Substitutions in a minibinder against a Schekmanbacteria protein

An arginine stands on a loop of the target, just after a methionine and a proline, near a patch of aromatic side chains. The target is a pyridoxamine 5'-phosphate oxidase N-terminal domain-containing protein from Candidatus Schekmanbacteria, possibly one domain of it, and the binder has 94 residues. All structures and effects on binding here are computed, judged from how a model rates the interface, and none is measured.

Target sequence: MASDDNKRVGFNKEQQVNRPRVAKLLKWEAEKAVAEYLAKHHFLVLGTCEDNIPRTTVLAYASRGTTIYVFTGYTKTVKSIETNPNVSLGIYTELPYHPVQGVNYRGRAEILRQNNPEFVEGWKVFCENPTLSREEPWANMEFLKKMPRGALLLKIIADNVALHDQSREDALVVVWSKED

Starting binder sequence: MSEMAKILLEVLEIVKERFKPFIDILKEFGESGKKVEYLGEELSGSELAEEVERYLEFMKFAAFEGGLEQFLEVFEQLVDFAKEVNDKIKEAKK

Backbone model:
Amino acid sequence: MASDDNKRVGFNKEQQVNRPRVAKLLKWEAEKAVAEYLAKHHFLVLGTCEDNIPRTTVLAYASRGTTIYVFTGYTKTVKSIETNPNVSLGIYTELPYHPVQGVNYRGRAEILRQNNPEFVEGWKVFCENPTLSREEPWANMEFLKKMPRGALLLKIIADNVALHDQSREDALVVVWSKED
Amino acid sequence: MSEMAKILLEVLEIVKERFKPFIDILKEFGESGKKVEYLGEELSGSELAEEVERYLEFMKFAAFEGGLEQFLEVFEQLVDFAKEVNDKIKEAKK
Repeated sequence: MASDDNKRVGFNKEQQVNRPRVAKLLKWEAEKAVAEYLAKHHFLVLGTCEDNIPRTTVLAYASRGTTIYVFTGYTKTVKSIETNPNVSLGIYTELPYHPVQGVNYRGRAEILRQNNPEFVEGWKVFCENPTLSREEPWANMEFLKKMPRGALLLKIIADNVALHDQSREDALVVVWSKED
Repeated sequence: MSEMAKILLEVLEIVKERFKPFIDILKEFGESGKKVEYLGEELSGSELAEEVERYLEFMKFAAFEGGLEQFLEVFEQLVDFAKEVNDKIKEAKK
């Protein structure tokens, strides 16, 4: 019984002062770790850049593997992507004892309008997001038919992802790169 | 349901009431048989009235899932739609 406080010592007494060491993983192992982290979270901060001016936007998302889908309207963020499809995004875990956990993700965004054949598939992925209201039937095809033509999906494909996870025993960072 | 979502749904009811006359105008235009172009499609007045209803549904989604910023962004898109279409139906009536 007296050891309950001791069960938290590893997180409360982070002894390794921010010394990220990249995990020596096979590409598929890194991809799996990234995909699992993305699947556990439901909000991201999307970074876009137009005319050398960076902007951020907080957005709900769903993922399949390392690919991210966002449902949105024709916003200033989407207009920026039309001129510059290069994007970055961050996702983080807010933990009470300051272990760093999150992703830095760089990639490209594709705009899927409702007439794109890929839209229905992306919508099905987005509807798997568990934070969508269960009291309203948003996650079905009938709802999609009620959306205006200006409602669209962003499909974001990763070029490079760094998963920071100070709770890992083998390393502090997992890196996945599309070109590996 | 969050307190913010409750407030936004109340605002949405006001928006719906304020857009009823415009919906009526679009339906009346639909009786003419004329169409106007919107986002690369030729739409009747009835289809345009449906598009208003779809924007209102999108605002409802934003109230539940997106919060104030996204709710206002969708409302802005509805207003932009209405301005563009109103100009086009005036031209079509000439």

That arginine is R149. The binder meets it with a strand and its second helix, which continues past the target's F71, F143 and W138. Each round alters the parent, the best design so far.

What do L43A and E73D do? The binder's strand residue L43 lies against the target's R149, and its third-helix E73 against the target's T75. The variant ranks lower. A43 makes no lasting contact, D73 only grazes T75, and the binder loses its E51 salt bridge to R149 and its E65 contacts with the target's W138. Leucine may help hold the arginine in place, though the two substitutions cannot be separated.

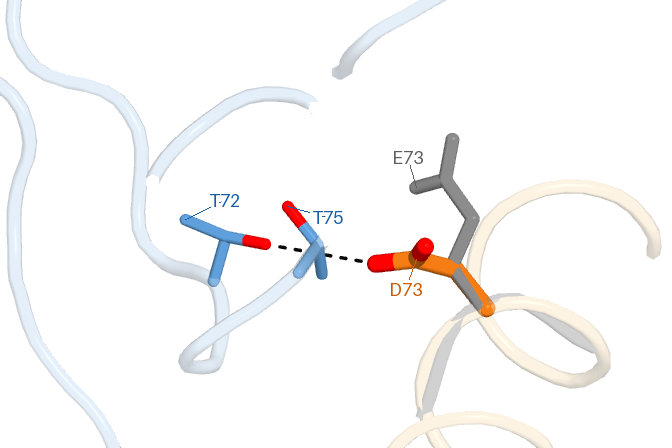
E73D near the target's T72 and T75, with the old binder overlaid on the new pose, the old side chain gray, the new one orange and target residues blue. Only one of the repeated predictions is pictured each time, with dashes for its possible hydrogen bonds; some don't hold up in repeat predictions, and the text doesn't count them.

What about Y55I with F64Y? On the binder's second helix, Y55 touches the target's P148, while F64 touches its E136 and W138. The pair is predicted to impair binding, and the model cannot place the variant reliably. Aromatic rings stack well against proline, so losing Y55 is a plausible cost, but the added hydroxyl at 64 could also matter.

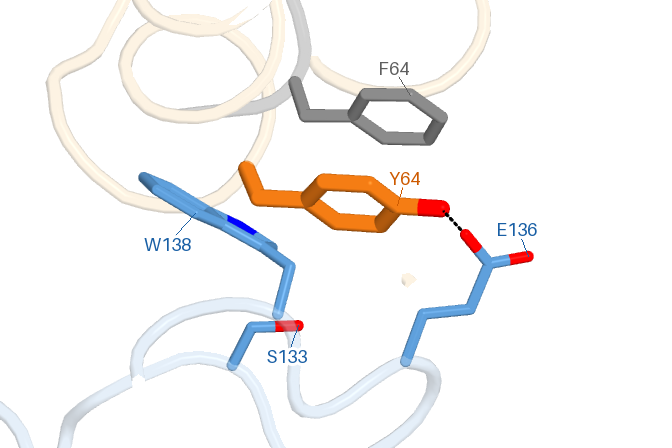
F64Y with the target's S133, E136 and W138.

How do E51V and R54F fare? The binder's E51, also on the second helix, touches the target's P148 and holds R149 by a salt bridge and a backbone hydrogen bond. Its neighbor R54 lies along the target's K146, M147 and P148, close to the like charge of R149. This variant ranks far lower, with no dependable pose. Phenylalanine removes the like charge, but valine can make neither of E51's polar bonds, which probably matters more.

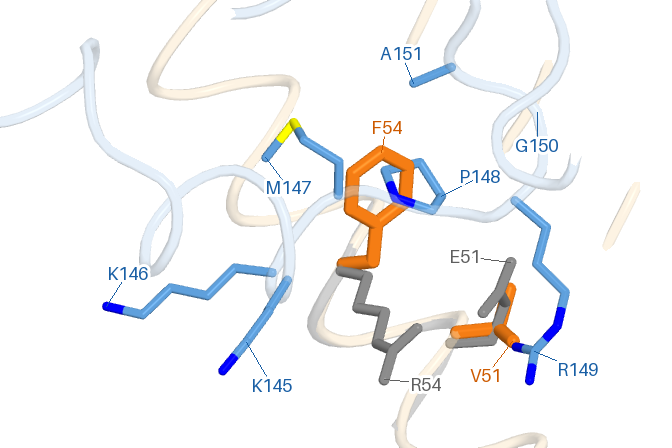
R54F and E51V overlaid on the parent's pose, beside target residues K145 through A151.

What happens with L39V and E51T? The binder's loop residue L39 rests against the target's R149, E51's salt-bridge partner. The substitutions are predicted to destabilize the complex greatly, and its arrangement becomes uncertain. Both side chains get shorter, and threonine, though polar, has no charge to offer the arginine.

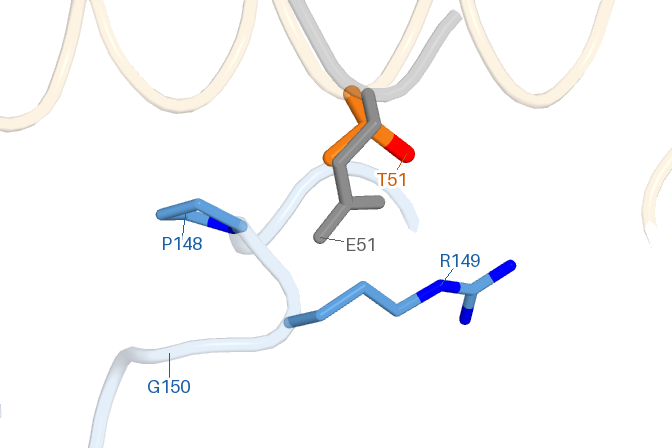
E51T with the target's P148, R149 and G150.

What follows from E51R and Q77E? The binder's E51 pairs with the target's R149, and its third-helix Q77 touches the target's G73 and hydrogen-bonds to the backbone of Y74. Binding is predicted to be severely impaired, and no trustworthy pose emerges. R51 would set one positive charge against another. Valine, threonine and arginine at 51 all accompany large losses, suggesting that the acid matters, although each comes with a second substitution.

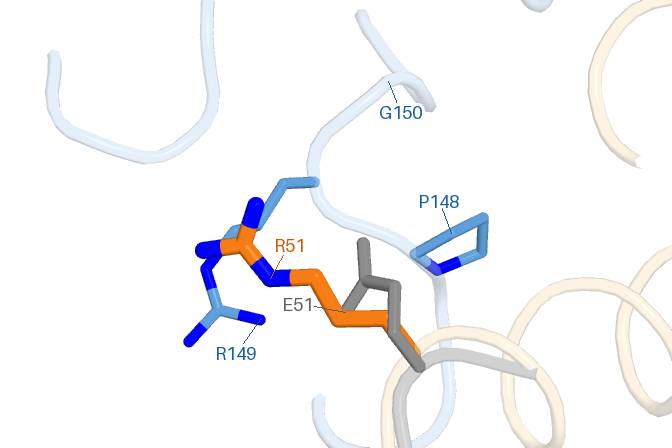
E51R overlaid on the parent's pose, beside the target's P148, R149 and G150.

Where do R54S and F58N lead? The binder's R54 follows the target's K146 to P148, and its F58, a helical turn along, sits among the target's F71, G73, M147, P148 and A151. The design ranks far lower and cannot be docked with confidence. A small amide would fill this largely nonpolar pocket poorly, and serine gives up the arginine's reach.

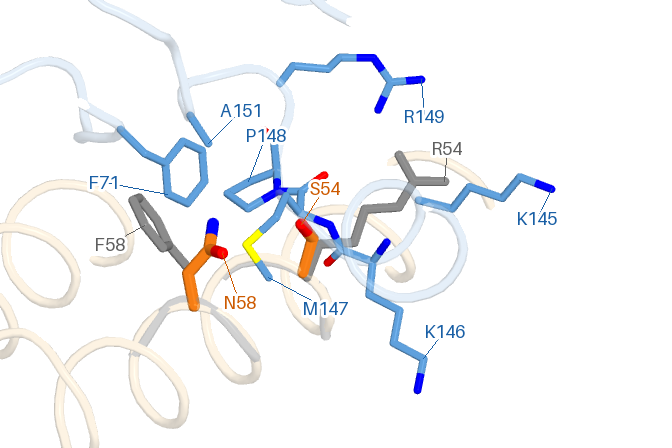
F58N and R54S overlaid on the parent's pose, with the target's F71, K145 through R149, and A151.

What is the effect of E41Q and E65Y? The binder's strand residue E41 forms another salt bridge with the target's R149. Its E65, late in the second helix, touches the target's W138 and hydrogen-bonds to it and to the S133 backbone. Together the substitutions are predicted to impair binding. Q41 keeps a hydrogen bond to R149, and Y65 lies against the target's L132 and W138 without the glutamate's bonds. The added ring contact apparently does not repay the lost polar interactions.

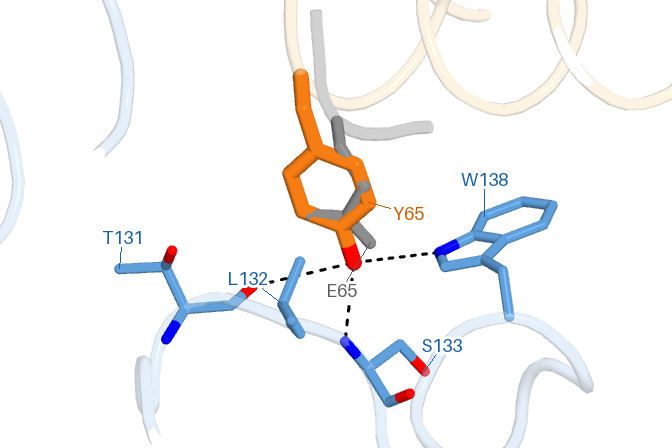
E65Y with the target's T131, L132, S133 and W138.

And if E65Y is paired with F58K? The binder's E65 bonds to the target's S133 and W138, and F58 fills the pocket by the target's F71 and M147. The complex is predicted to be greatly destabilized, with no settled pose. Since E65Y also appears in the milder loss just before, suspicion falls on lysine, which would bury a charge among nonpolar groups.

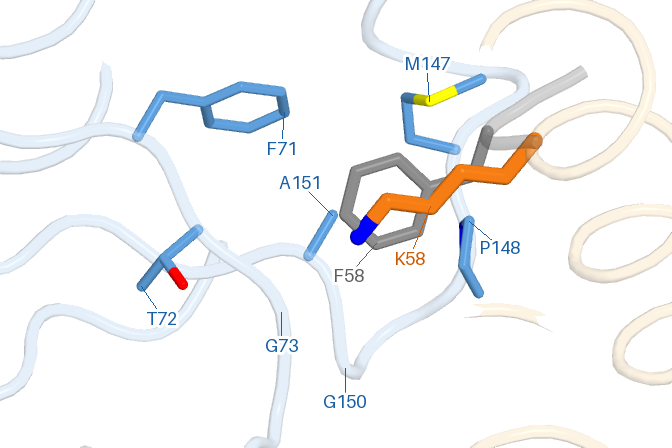
F58K with the target's F71, T72, G73, M147, P148, G150 and A151.

What comes of E57N and G67T? The binder's second-helix E57 touches the target's K146 and M147, while G67, in the loop after that helix, has no regular partner. The pair is predicted to improve binding greatly, and the variant becomes the parent. N57 meets the target's F143, and T67 reaches strand residues F43, V58 and L59 of the target. The binder's R54 gains a hydrogen bond to the M147 backbone, its F61 reaches the target's W123 and its A62 the target's F71, while F58 leaves the target's G73. Threonine's new nonpolar foothold is an attractive explanation, but neither substitution is tested alone.

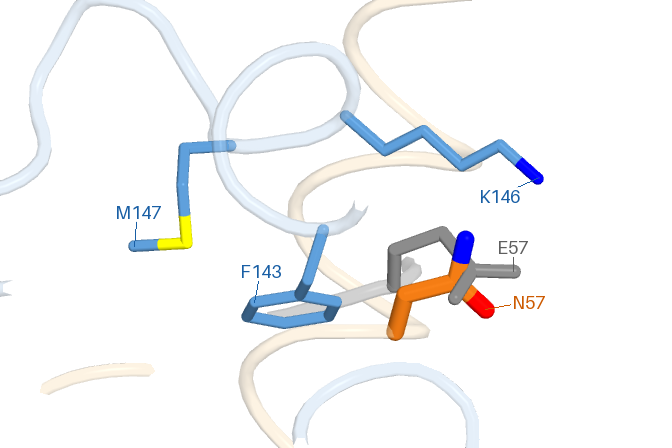
E57N with the target's F143, K146 and M147.

How does this parent respond to F64N and Q77S? The binder's F64 now touches only the target's W138, and Q77 touches the target's G73 and bonds to its G150 backbone. The variant ranks higher, so both substitutions carry forward. N64 just brushes the target's E136 and W138, and S77 hydrogen-bonds to the Y74 backbone. The binder's F58, F61 and E69 gain contacts with the target's F143, A139 and T57, respectively. Smaller side chains may let the helices settle differently, and a ring at 64 appears dispensable.

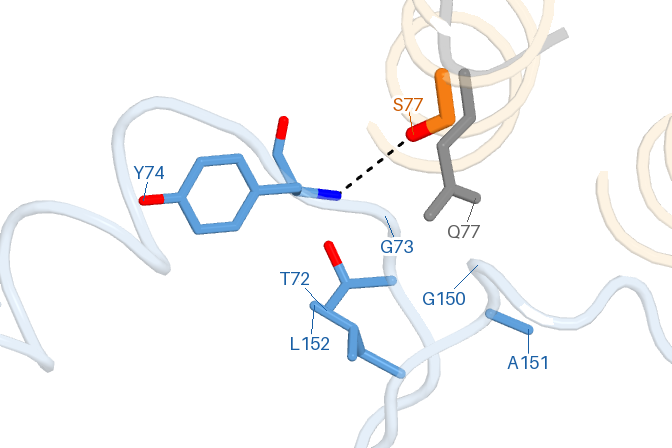
Q77S with the target's T72, G73, Y74, G150, A151 and L152.

What do E50D and R54K bring? The binder's E50 has no consistent target contact. R54 lies along the target's K146 to P148 and bonds to the K145 and M147 backbones. The variant ranks about level, and the parent stays. D50 remains out of contact, while K54 keeps the same neighbors, including the like charge of R149, but loses the hydrogen bonds. A long side chain may supply most of what this position contributes.

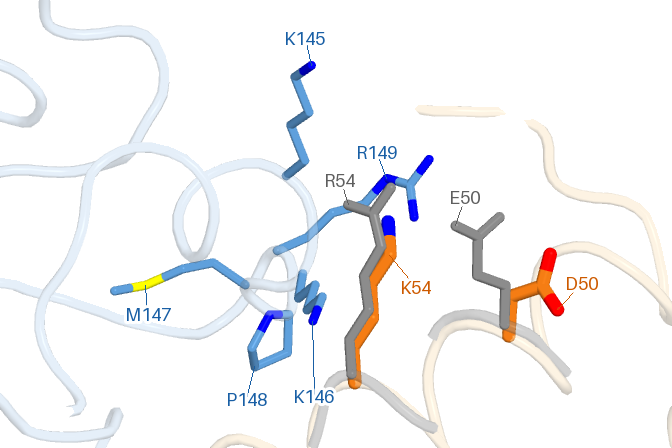
R54K and E50D with target residues K145 through R149.

What about R18K with F58E? The binder's first-helix R18 makes no steady contact with the target, and F58 nestles among the target's F71, F143, M147, P148 and A151. The prediction is for badly impaired binding, without a reliable pose. R18K is conservative, so the buried acid is the likelier cause. Neutral, positive and negative polar replacements for F58 all accompany large losses.

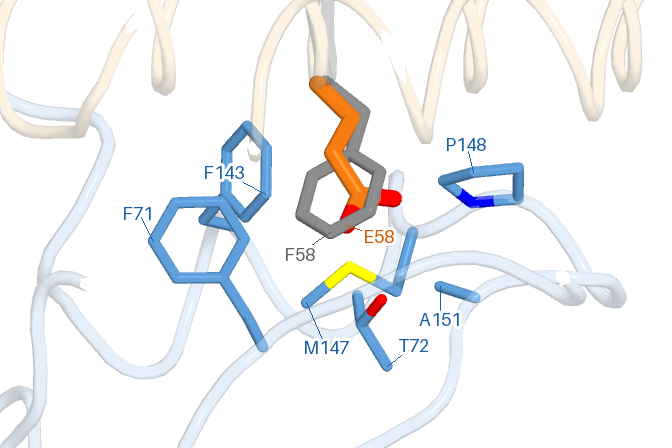
F58E overlaid on the parent's pose, with the target's F71, T72, F143, M147, P148 and A151.

How do N57Y and E65S compare with the parent? The binder's N57 here only skims the target's F143, and E65 touches the target's S133 and bonds to its backbone. The design ranks far lower. Y57 contacts the target's F143 and K146, but S65 reaches nothing consistently, and the binder's F58, K60 and F61 lose the target's M147, W138 and A139, respectively. Tyrosine may prop the helix away, or serine may be too short to secure its end.

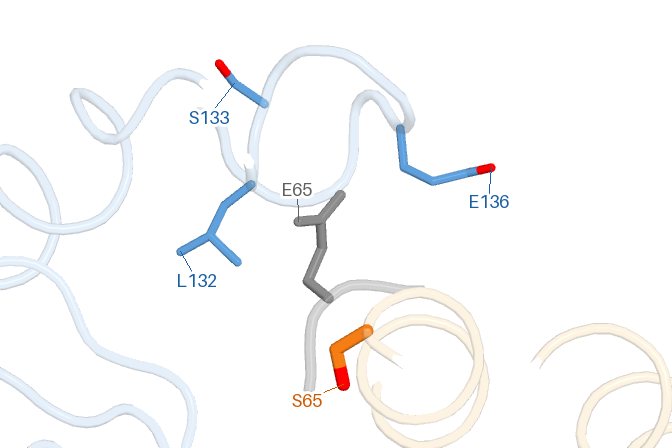
E65S with the target's L132, S133 and E136.

What results from L56F and E73D? The binder's second-helix L56 has no lasting target contact, and E73 touches the target's T75 and hydrogen-bonds to T72. The pair is predicted to stabilize the complex and passes into the parent. F56 also stays off the target, while D73 keeps only the T75 contact. The binder's N57 now lies against the target's F143 and bonds to the K146 backbone, and F58 trades F143 for T72. The binder's F61 loses A139 and E65 its S133 bond. These contacts do not clearly explain the gain. E73D ranks lower in the first round, so its companion or the changed parent probably matters.

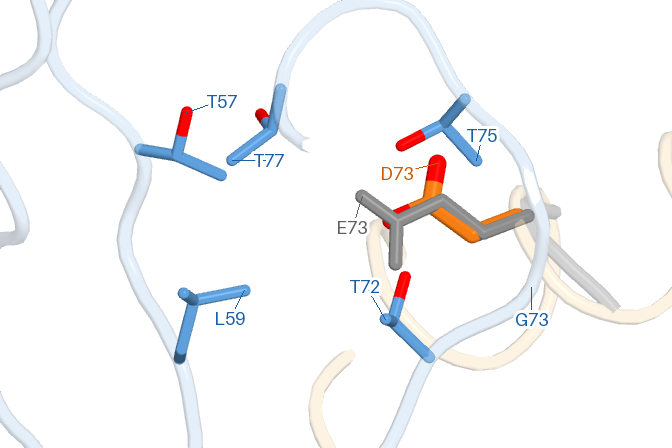
E73D with the target's T57, L59, T72, G73, T75 and T77.

What happens with Y55R and K60D? On the binder's second helix, Y55 covers the target's P148 and K60 lies against its W138. The substitutions are predicted to destabilize the complex sharply, leaving the pose unresolved. Arginine replaces the ring and brings positive charge toward the R149 loop, while aspartate lacks lysine's long chain for lying along tryptophan. Either could be responsible.

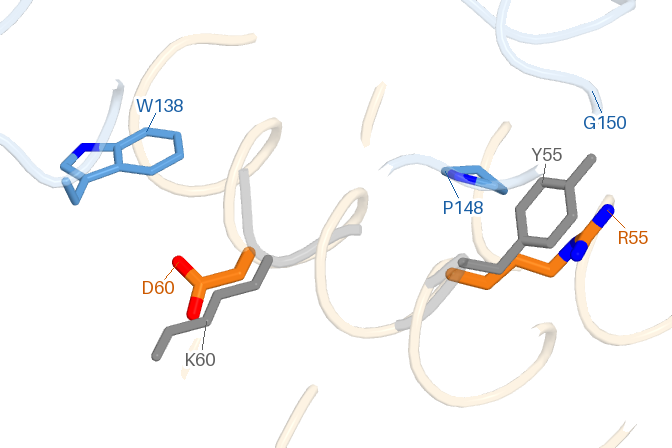
Y55R and K60D with the target's W138, P148 and G150.

The best design overall carries L56F, E57N, F64N, G67T, E73D and Q77S. It ranks far higher than the start, and its interface is predicted with confidence.

Final binder sequence: MSEMAKILLEVLEIVKERFKPFIDILKEFGESGKKVEYLGEELSGSELAEEVERYFNFMKFAANEGTLEQFLDVFESLVDFAKEVNDKIKEAKK

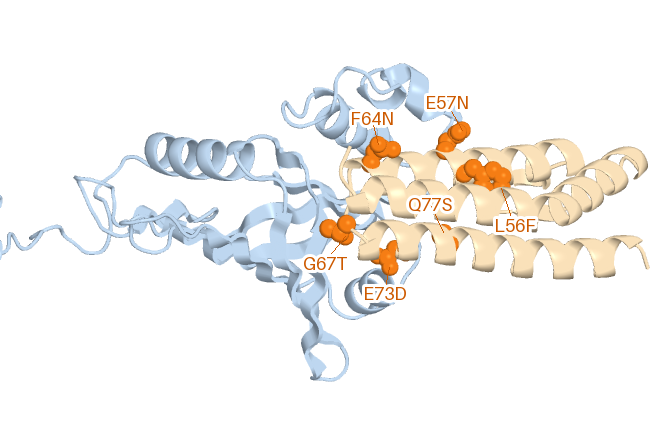
The whole final complex, with the target pale blue, the binder pale orange and side chains that differ from the start as orange spheres.

What, then, does this target want? The predictions favor surrounding its R149 with binder acids at 41 and 51 and leucines at 39 and 43. They favor a ring at binder position 55 over the target's P148, and phenylalanine at 58 in the pocket by the target's F71 and M147. The binder's F61, never substituted, sits among the target's F71, W123, W138 and F143, with K60 and E65 also meeting W138. Arginine or lysine serves at binder position 54.

The favored design also has asparagine at binder position 57 and threonine at 67, the latter against the target's strands and bonded to its V58 backbone. Nearby, the binder's unchanged Q70 bonds to the backbones of the target's A60 and F71. Small polar residues are accommodated at binder positions 64 and 77. With the caution that every substitution is tried in a pair, the predictions argue against removing the acids around R149, putting a polar side chain at 58, or replacing Y55 or E65.